Nanobody designs against the kinase RsbW

A leucine on one of the helices of RsbW, a serine/threonine-protein kinase from Paracoccus, sits in a hydrophobic patch edged with charged residues. The nanobody (VHH) designs described here were modelled against that patch. None of them was made or assayed, so every structure and every effect on binding is a prediction.

Target sequence: MSRTEFTIRATLEEVDGLSRSLADLARPCLPAEKLVGLEIAVAEALNNVVLHGYKGREGTISAALVIRDAAVTVEIRDRGQRVPEGALAAARSLDDLDPLVESGRGLGLIAGLSDRLDYDSGPDGNRLTLEFDRQDAAA

Starting nanobody: QVQLVESGGGLVQAGGSLRLSCAASGFTFPILMMAWYRQAPGKEREWVAAIVVDSGLIKYADSVKGRFTISRDNAKNTVYLQMNSLKPEDTAVYYCYVLSKKKYWGQGTQVTVSA

This is the structural model for those sequences.
């Protein structure tokens, strides 16, 4: 198991660099299609934190890439506004997505590109966890 | 019934351009992302470009950055791939990909780039 951590300012410029760095670290560990899914899901999640979590205010984003035998995990932490509960429920069940519900579509994408999504919010901030199974990992 | 119809493939000389189109229809759930993949003979299918519908986020494979442009017509649920400065190694069957409730693939369109 390995863990690599980053901390950046919550700007679109810095999130672009962070999403690239995380994808580069995951490249040897994932099949090409999952790597693409990771890069896009992480980029979308980070953009959401900047645009909707902080809404142009100053803030920081911390991220970690955790490599285990069976999976790669991305953790994204911020202290911005949390994701609304309705959007979380919609994202966790793509079968229950209401067509045209805009807030659910961003999280639905992230959930659809990852194998597992977890979200936790509390007094110390928000944490999004995305998990990607490595090809040929044990069931 | 969900349909993805690709068009725009063909034969072109190295250095030339082609524009691929993929019209998506029959979706009852929102389209979340549209993308292009390609597969050359004897190789695994590889990702080329993607566009996220809601945010407009665009990503490219390193091999096509600066030469290919993905774009989308919201009114028609159609995604495009403008391919400039084509090289023989771009020769492949190009597949439209749509992420909605499930993952959907087109039948593919052949692009052949001659030296």
């Amino acid at each position: 198991m390995s863990r690599t951590e980053f901390t950046i300012r919550a700007t679109l410029e810095e999130v672009d660099g962070l999403s690239r760095s995380l994808a580069d670290l995951a490249r040897p560990c994932l099949p090409a299609e999952k790597l693409v899914g990771l890069e896009i899901a992480v980029a979308e999640a980070l953009n959401n934190v900047v645009l909707h979590g902080y809404k142009g205010r100053e803030g920081t984003i911390s991220a970690a890439l955790v490599i285990r035998d069976a999976a790669v995990t991305v953790e994204i932490r911020d202290r911005g506004q949390r994701v609304p509960e309705g959007a979380l429920a919609a994202a966790r069940s793509l079968d229950d997505l209401d067509p045209l519900v805009e807030s659910g579509r961003g999280l639905g994408l992230i959930a659809g590109l990852s194998d597992r999504l977890d979200y936790d919010s509390g007094p110390d901030g928000n944490r999004l966890t995305l998990e990607f199974d490595r090809q040929d990992a044990a069931a | 019934q969900v349909q993805l119809v690709e068009s725009g493939g063909g034969l072109v000389q190295a250095g030339g351009s082609l524009r691929l189109s993929c019209a998506a229809s029959g979706f009852t759930f929102p389209i979340l992302m549209m993308a292009w993949y390609r597969q050359a003979p004897g190789k695994e299918r590889e990702w080329v470009a993607a566009i996220v519908v809601d945010s407009g986020l665009i990503k490219y494979a390193d091999s096509v950055k600066g030469r290919f442009t993905i774009s989308r017509d919201n009114a028609k649920n159609t995604v495009y791939l403008q391919m400039n400065s084509l090289k023989p190694e771009d020769t492949a069957v190009y597949y439209c990909y749509v992420l909605s409730k499930k993952k959907y693939w087109g039948q593919g369109t052949q692009v052949t780039v001659s030296a």

Numbering runs sequentially along each chain and follows no antibody scheme. The leucine is target L109, which was initially covered by binder L32, M33 and V52. The starting nanobody served as the first lead.

The first design carried A50L in CDR2, where the alanine only grazed target I40. Predicted affinity decreased sharply, and the nanobody could not be placed reliably. The space beside I40 was probably too tight for leucine.

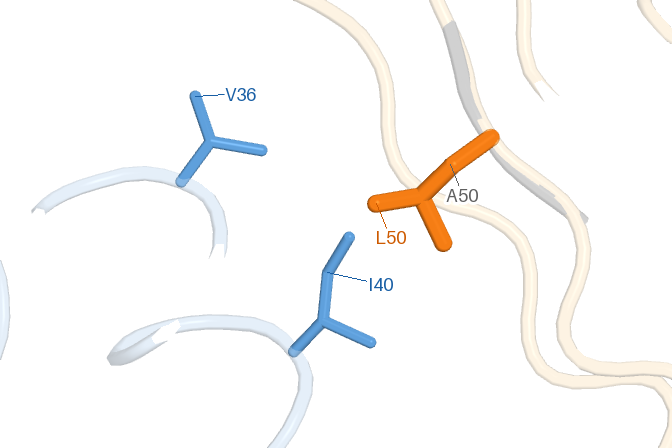
A50L laid onto the earlier pose near target V36 and I40, with the old side chain gray, the new one orange and target residues blue. In every panel, a dashed line is a polar contact in that particular model; the text goes by what most predictions agree on, which may be fewer bonds.

S55K replaced a CDR2 serine that hydrogen-bonded to target E44. Computed binding went far down, leaving no trustworthy pose. Although lysine complements glutamate in charge, its length may not have fitted where a short hydroxyl side chain had.

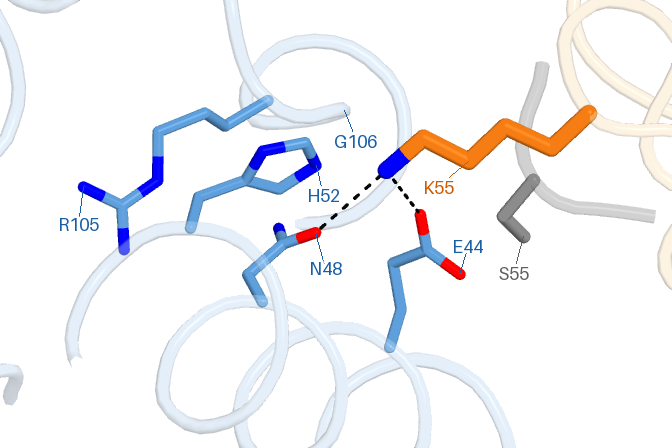
S55K with target E44, N48 and R105.

In CDR1, F29P removed a phenylalanine that rested against target L97. This design came out ahead in the prediction and became the current lead. The proline made no lasting contact with the target, so contacts did not explain the gain, though it may have stiffened the loop in a useful shape.

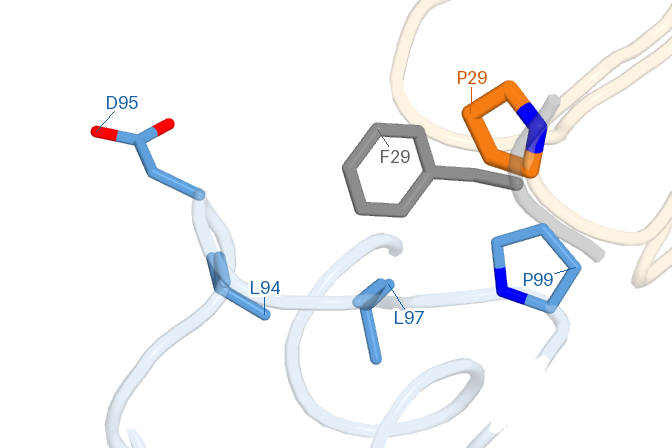
F29P with target L94, D95, L97 and P99.

L32I altered the CDR1 leucine lying against target R105 and L109. There was a large decrease in predicted affinity, with no dependable binding position. The two side chains are equal in size, which suggested that branching next to the backbone disturbed the fit or the loop.

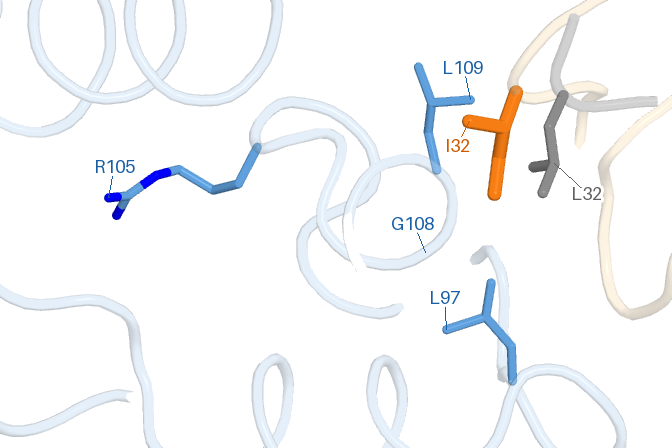
L32I with target R105, G108 and L109.

V52T put a hydroxyl in place of one methyl group of the CDR2 valine that contacted target L109. Computed binding went up, and the mutation joined F29P in the current lead. Threonine kept the L109 contact. Its similar shape and added polarity may have suited the edge of the patch, but it showed no new hydrogen bond to explain the gain.

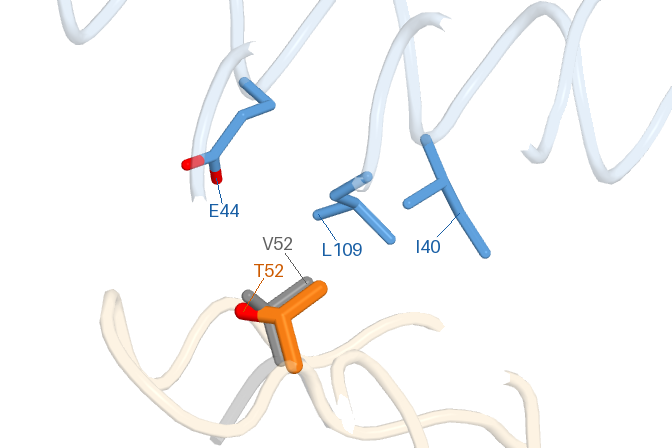
V52T with target I40, E44 and L109.

The next design combined T28I in CDR1, L57W in CDR2 and L99S in CDR3. The threonine had brushed target P99, while the leucines had leaned on target A43 and L113, respectively. It came out far behind in the prediction. Binder W57 reached target I40 as well as A43, S99 hardly met L113, and I28 had no steady partner. The nanobody shifted, gaining contacts with target E33, G104 and G112, while binder L32 and M33 left L109 and P30 left R105. Uncovering L109 was plausibly costly, but no single mutation could be blamed.

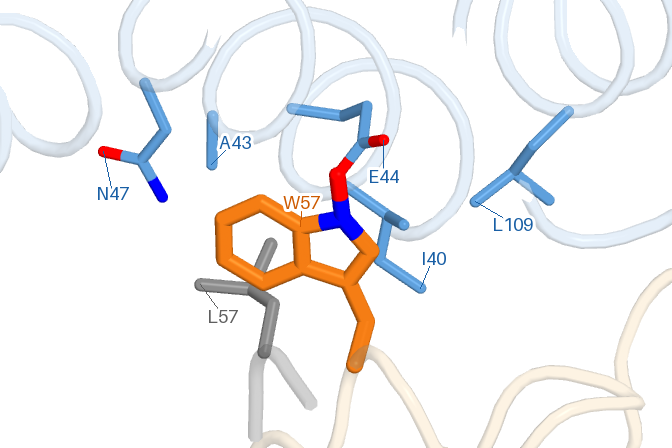
L57W with target I40, A43 and L109.

L32W enlarged the CDR1 leucine, which in the current lead touched target L94, R105 and L109. Predicted affinity decreased. The tryptophan lay on target G108 and L109, and binder K101 picked up target L94, but binder P30 lost R105 and M33 lost L113. The bulky ring seemed to fit at its neighbours' expense.

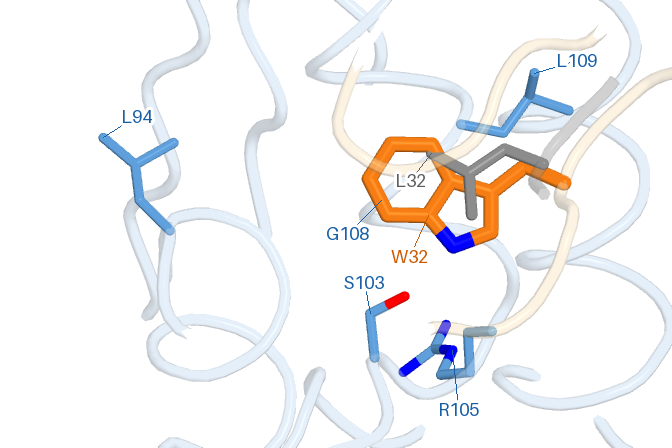
L32W with target L94, R105, G108 and L109.

Y97N exchanged a CDR3 tyrosine that only skimmed target E33. Computed binding was essentially unchanged, and the current lead was kept. Asparagine made no steady contact, and the salt bridge from binder K101 to target D95 disappeared, suggesting that neither the ring nor that bridge contributed much.

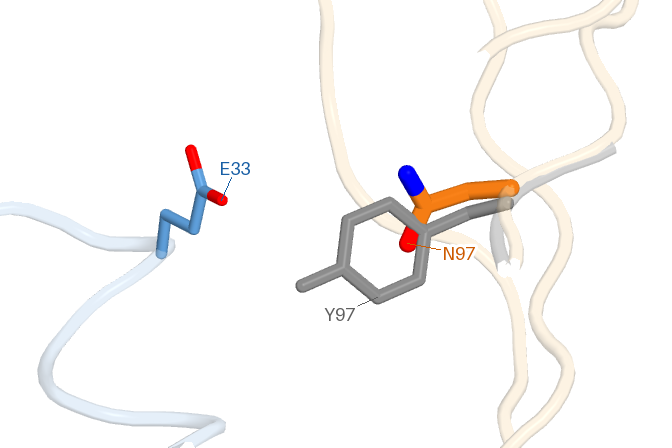
Y97N with target E33.

T52Y placed an aromatic ring where the CDR2 threonine met target L109. Predicted affinity decreased steeply, and no reliable complex emerged. Since valine and threonine had both fitted, tyrosine was probably too large.

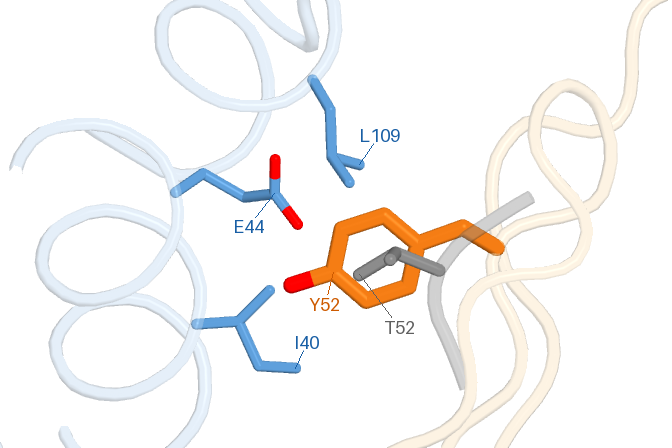
T52Y with target I40, E44 and L109.

Another design joined P30V in CDR1 with T52Y and L57V in CDR2. The proline had contacted target L94 and R105, the threonine L109 and the leucine A43. The combination finished far behind in the prediction, without a settled pose. T52Y had done the same alone and could account for this, leaving the effects of the valines unknown.

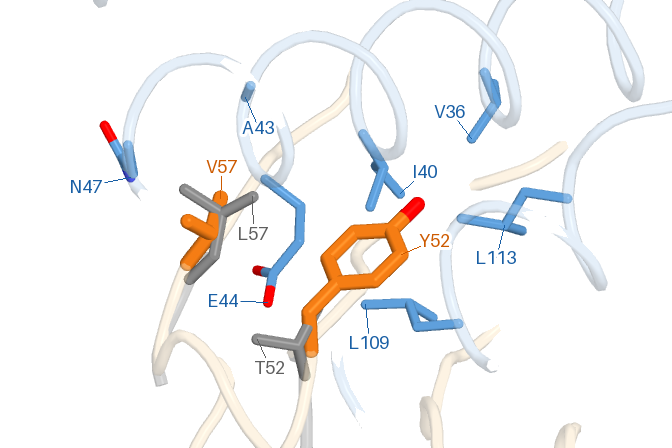
T52Y and L57V laid onto the earlier pose, with target I40, A43, E44 and L109.

L32W, A50W and S55K together changed the binder leucine on target L94, R105 and L109, the alanine near I40 and the serine bonded to E44. Computed binding went down heavily, and the placement became uncertain. Each mutation added bulk at the interface, so crowding was a likely cause, although their shares could not be separated.

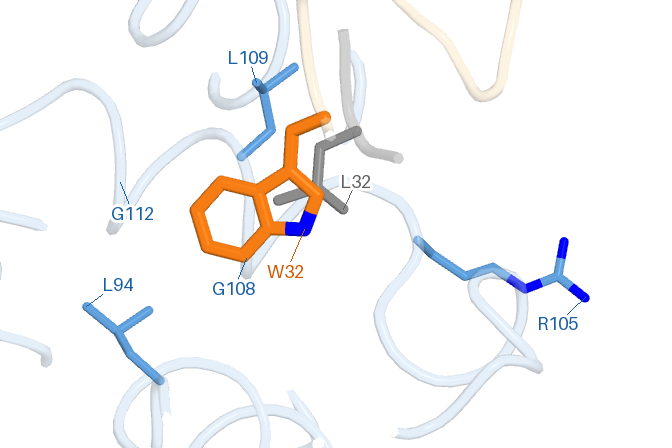
L32W with target L94, R105, L109 and G112.

K59S shortened the CDR2 lysine that lay along target E39 and formed a salt bridge with it. The design came out behind in the prediction. Serine hydrogen-bonded to E39 and touched I40. Elsewhere, binder D62 switched its salt bridge from target R20 to R27, and binder K101 lost its bridge to D95. A neutral hydrogen bond apparently did not make up for the charge pair with E39.

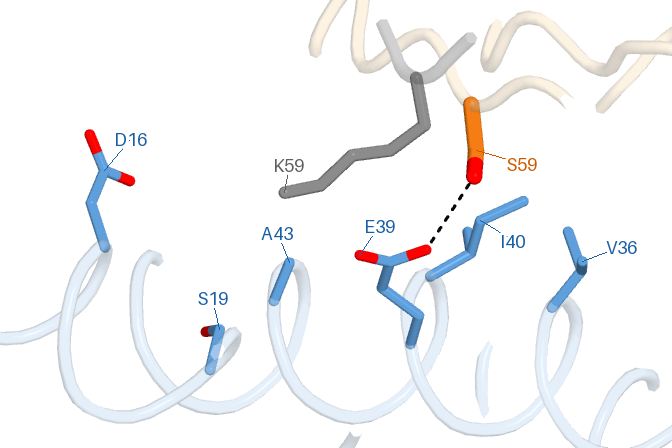
K59S with target D16, S19, E39 and I40.

L57H swapped the CDR2 leucine on target A43 for histidine. Predicted affinity decreased greatly. The ring made only glancing contact with target A43, E44 and N47, and this flat, polar group probably covered the alanine's methyl less well than an aliphatic chain.

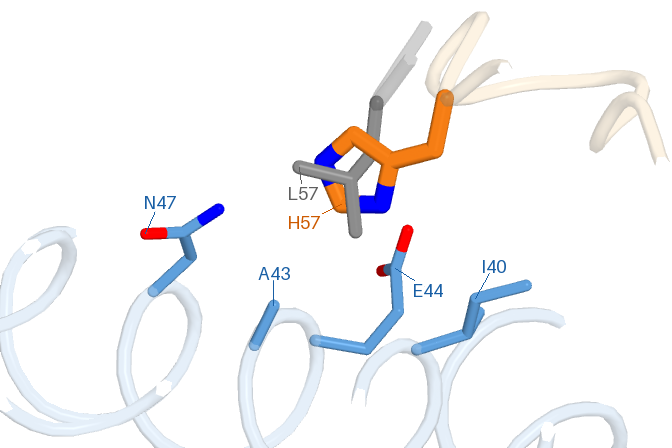
L57H with target A43, E44 and N47.

T28M and P29M in CDR1 were then tried with K59H. The threonine and proline had lightly touched target P99 and D95, respectively, and the lysine had paired with E39. Computed binding went down. Binder M28 found no steady partner, M29 rested on target L97, H59 lay against I40, and binder L57 gained N47. Losing the E39 salt bridge was a plausible cause, as with K59S, but removing the proline may also have mattered.

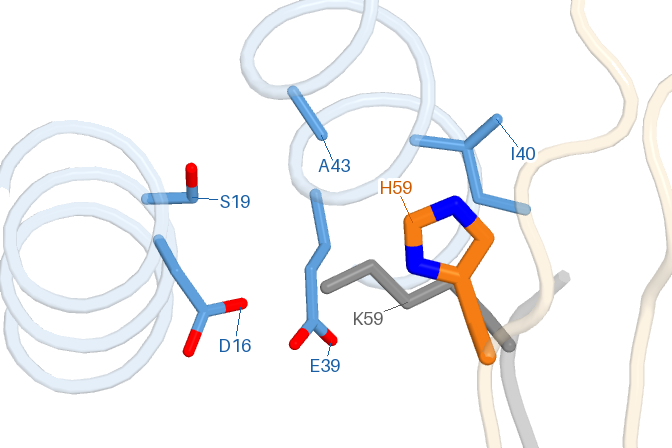
K59H with target D16, E39 and I40.

L57I moved the branch point of the CDR2 leucine that covered target A43. The prediction put it about level with the current lead, and it was not carried forward. Isoleucine contacted target A43 and E44, so this position appeared to accept either aliphatic shape, unlike binder position 32.

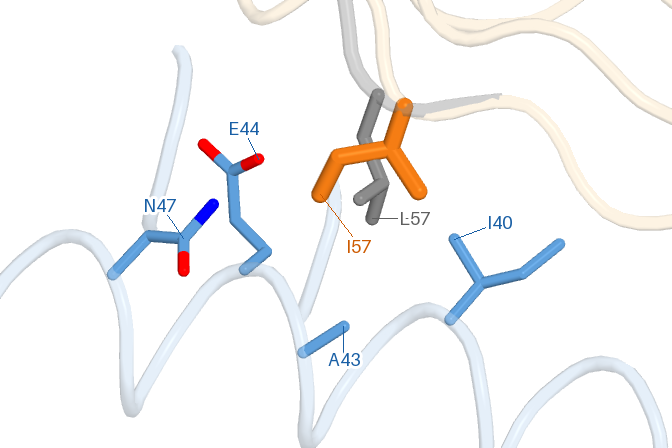
L57I with target A43, E44 and N47.

The following design combined T52V and D54S in CDR2 with L99F in CDR3. The threonine had touched target L109 and the leucine L113, while the aspartate had formed a salt bridge with target R105 but also sat near the like-charged E102. Predicted affinity increased, and this became the current lead. The restored valine stayed on L109, the serine lightly touched target E44, R105 and G106, and the phenylalanine lay over L109 and G112. Glycine leaves room on a helix surface that a flat ring can fill, and serine may have relieved repulsion from E102. Neither effect was isolated.

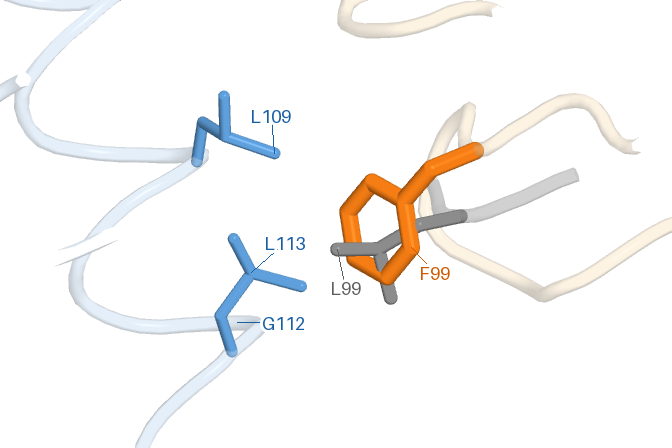
L99F with target L109, G112 and L113.

S54T added a methyl group to the new CDR2 serine, which sat loosely by target E44, R105 and G106. Computed binding held about steady, and serine was retained. Threonine made the same faint contacts, while binder W47 gained target I40 and binder L32 lost R105. There seemed to be room for the methyl but little for it to do.

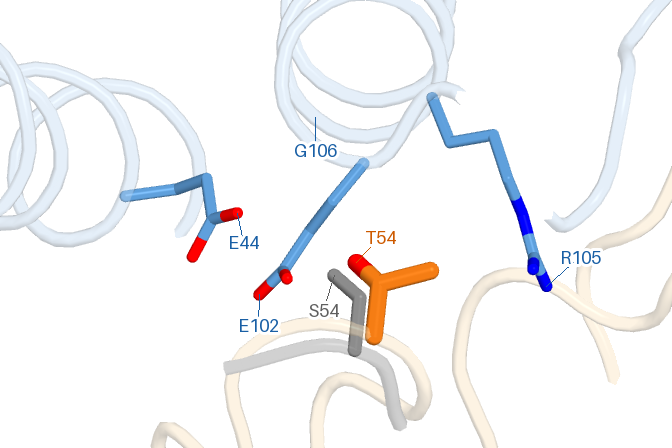
S54T with target E44, E102, R105 and G106.

L32P, S55T and K59E were introduced together. The binder leucine had lain against target R105 and L109, and the serine had bonded to E44. The lysine had formed salt bridges with D16 and E39, plus hydrogen bonds to S19 and the D16 backbone. The design fell far behind in the prediction and had no credible pose. Glutamate would be expected to repel those acidic residues and proline could have distorted CDR1, but the individual effects, including that of S55T, remained unresolved.

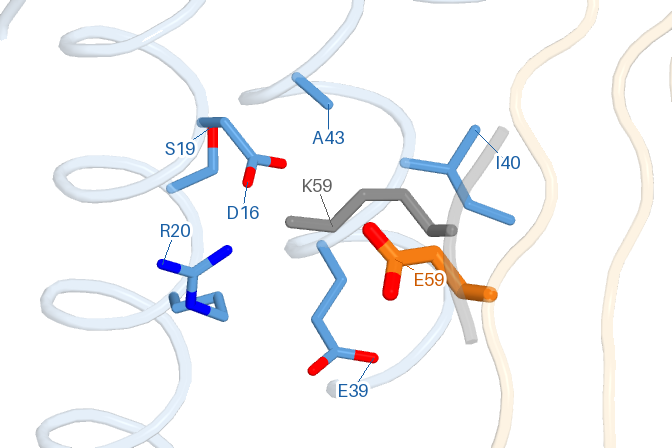
K59E with target D16, S19 and E39.

The best design overall was the one produced by T52V, D54S and L99F. Because position 52 had returned to valine, it differed from the start only by F29P, D54S and L99F. It came out far ahead of the starting nanobody in the prediction, with a confidently modelled interface.

Final nanobody: QVQLVESGGGLVQAGGSLRLSCAASGFTPPILMMAWYRQAPGKEREWVAAIVVSSGLIKYADSVKGRFTISRDNAKNTVYLQMNSLKPEDTAVYYCYVFSKKKYWGQGTQVTVSA

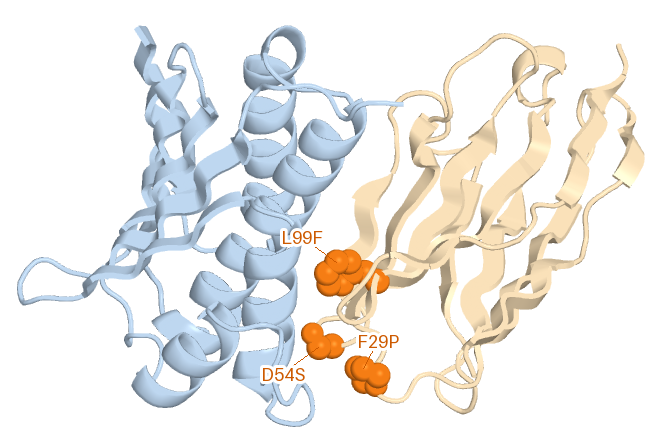
The whole final complex, with the target pale blue, the binder pale orange and the side chains that differ from the start shown as orange spheres.

The predictions favored a close hydrophobic cover over target L109, supplied by binder L32, M33, V52 and F99, with M33 also reaching target I40 and framework W47 lying on V36. Position 32 did best as leucine, position 50 as alanine, position 52 as compact valine or threonine, and position 57 as leucine or isoleucine against target A43. Proline was favored at binder position 29 despite making little contact. Phenylalanine at 99 and a small neutral residue at 54 were supported only as part of a combination.

Around that core, the predictions favored serine at binder position 55 to hydrogen-bond with target E44, and lysine at 59 to pair with target D16 and E39. Salt bridges from binder D62 to target R20 and from binder K103 to target E33 completed the modelled rim, though neither binder residue was varied. The predictions argued against large side chains at binder positions 50, 52 and 55, isoleucine or tryptophan at 32, histidine at 57, and loss of the positive charge at 59.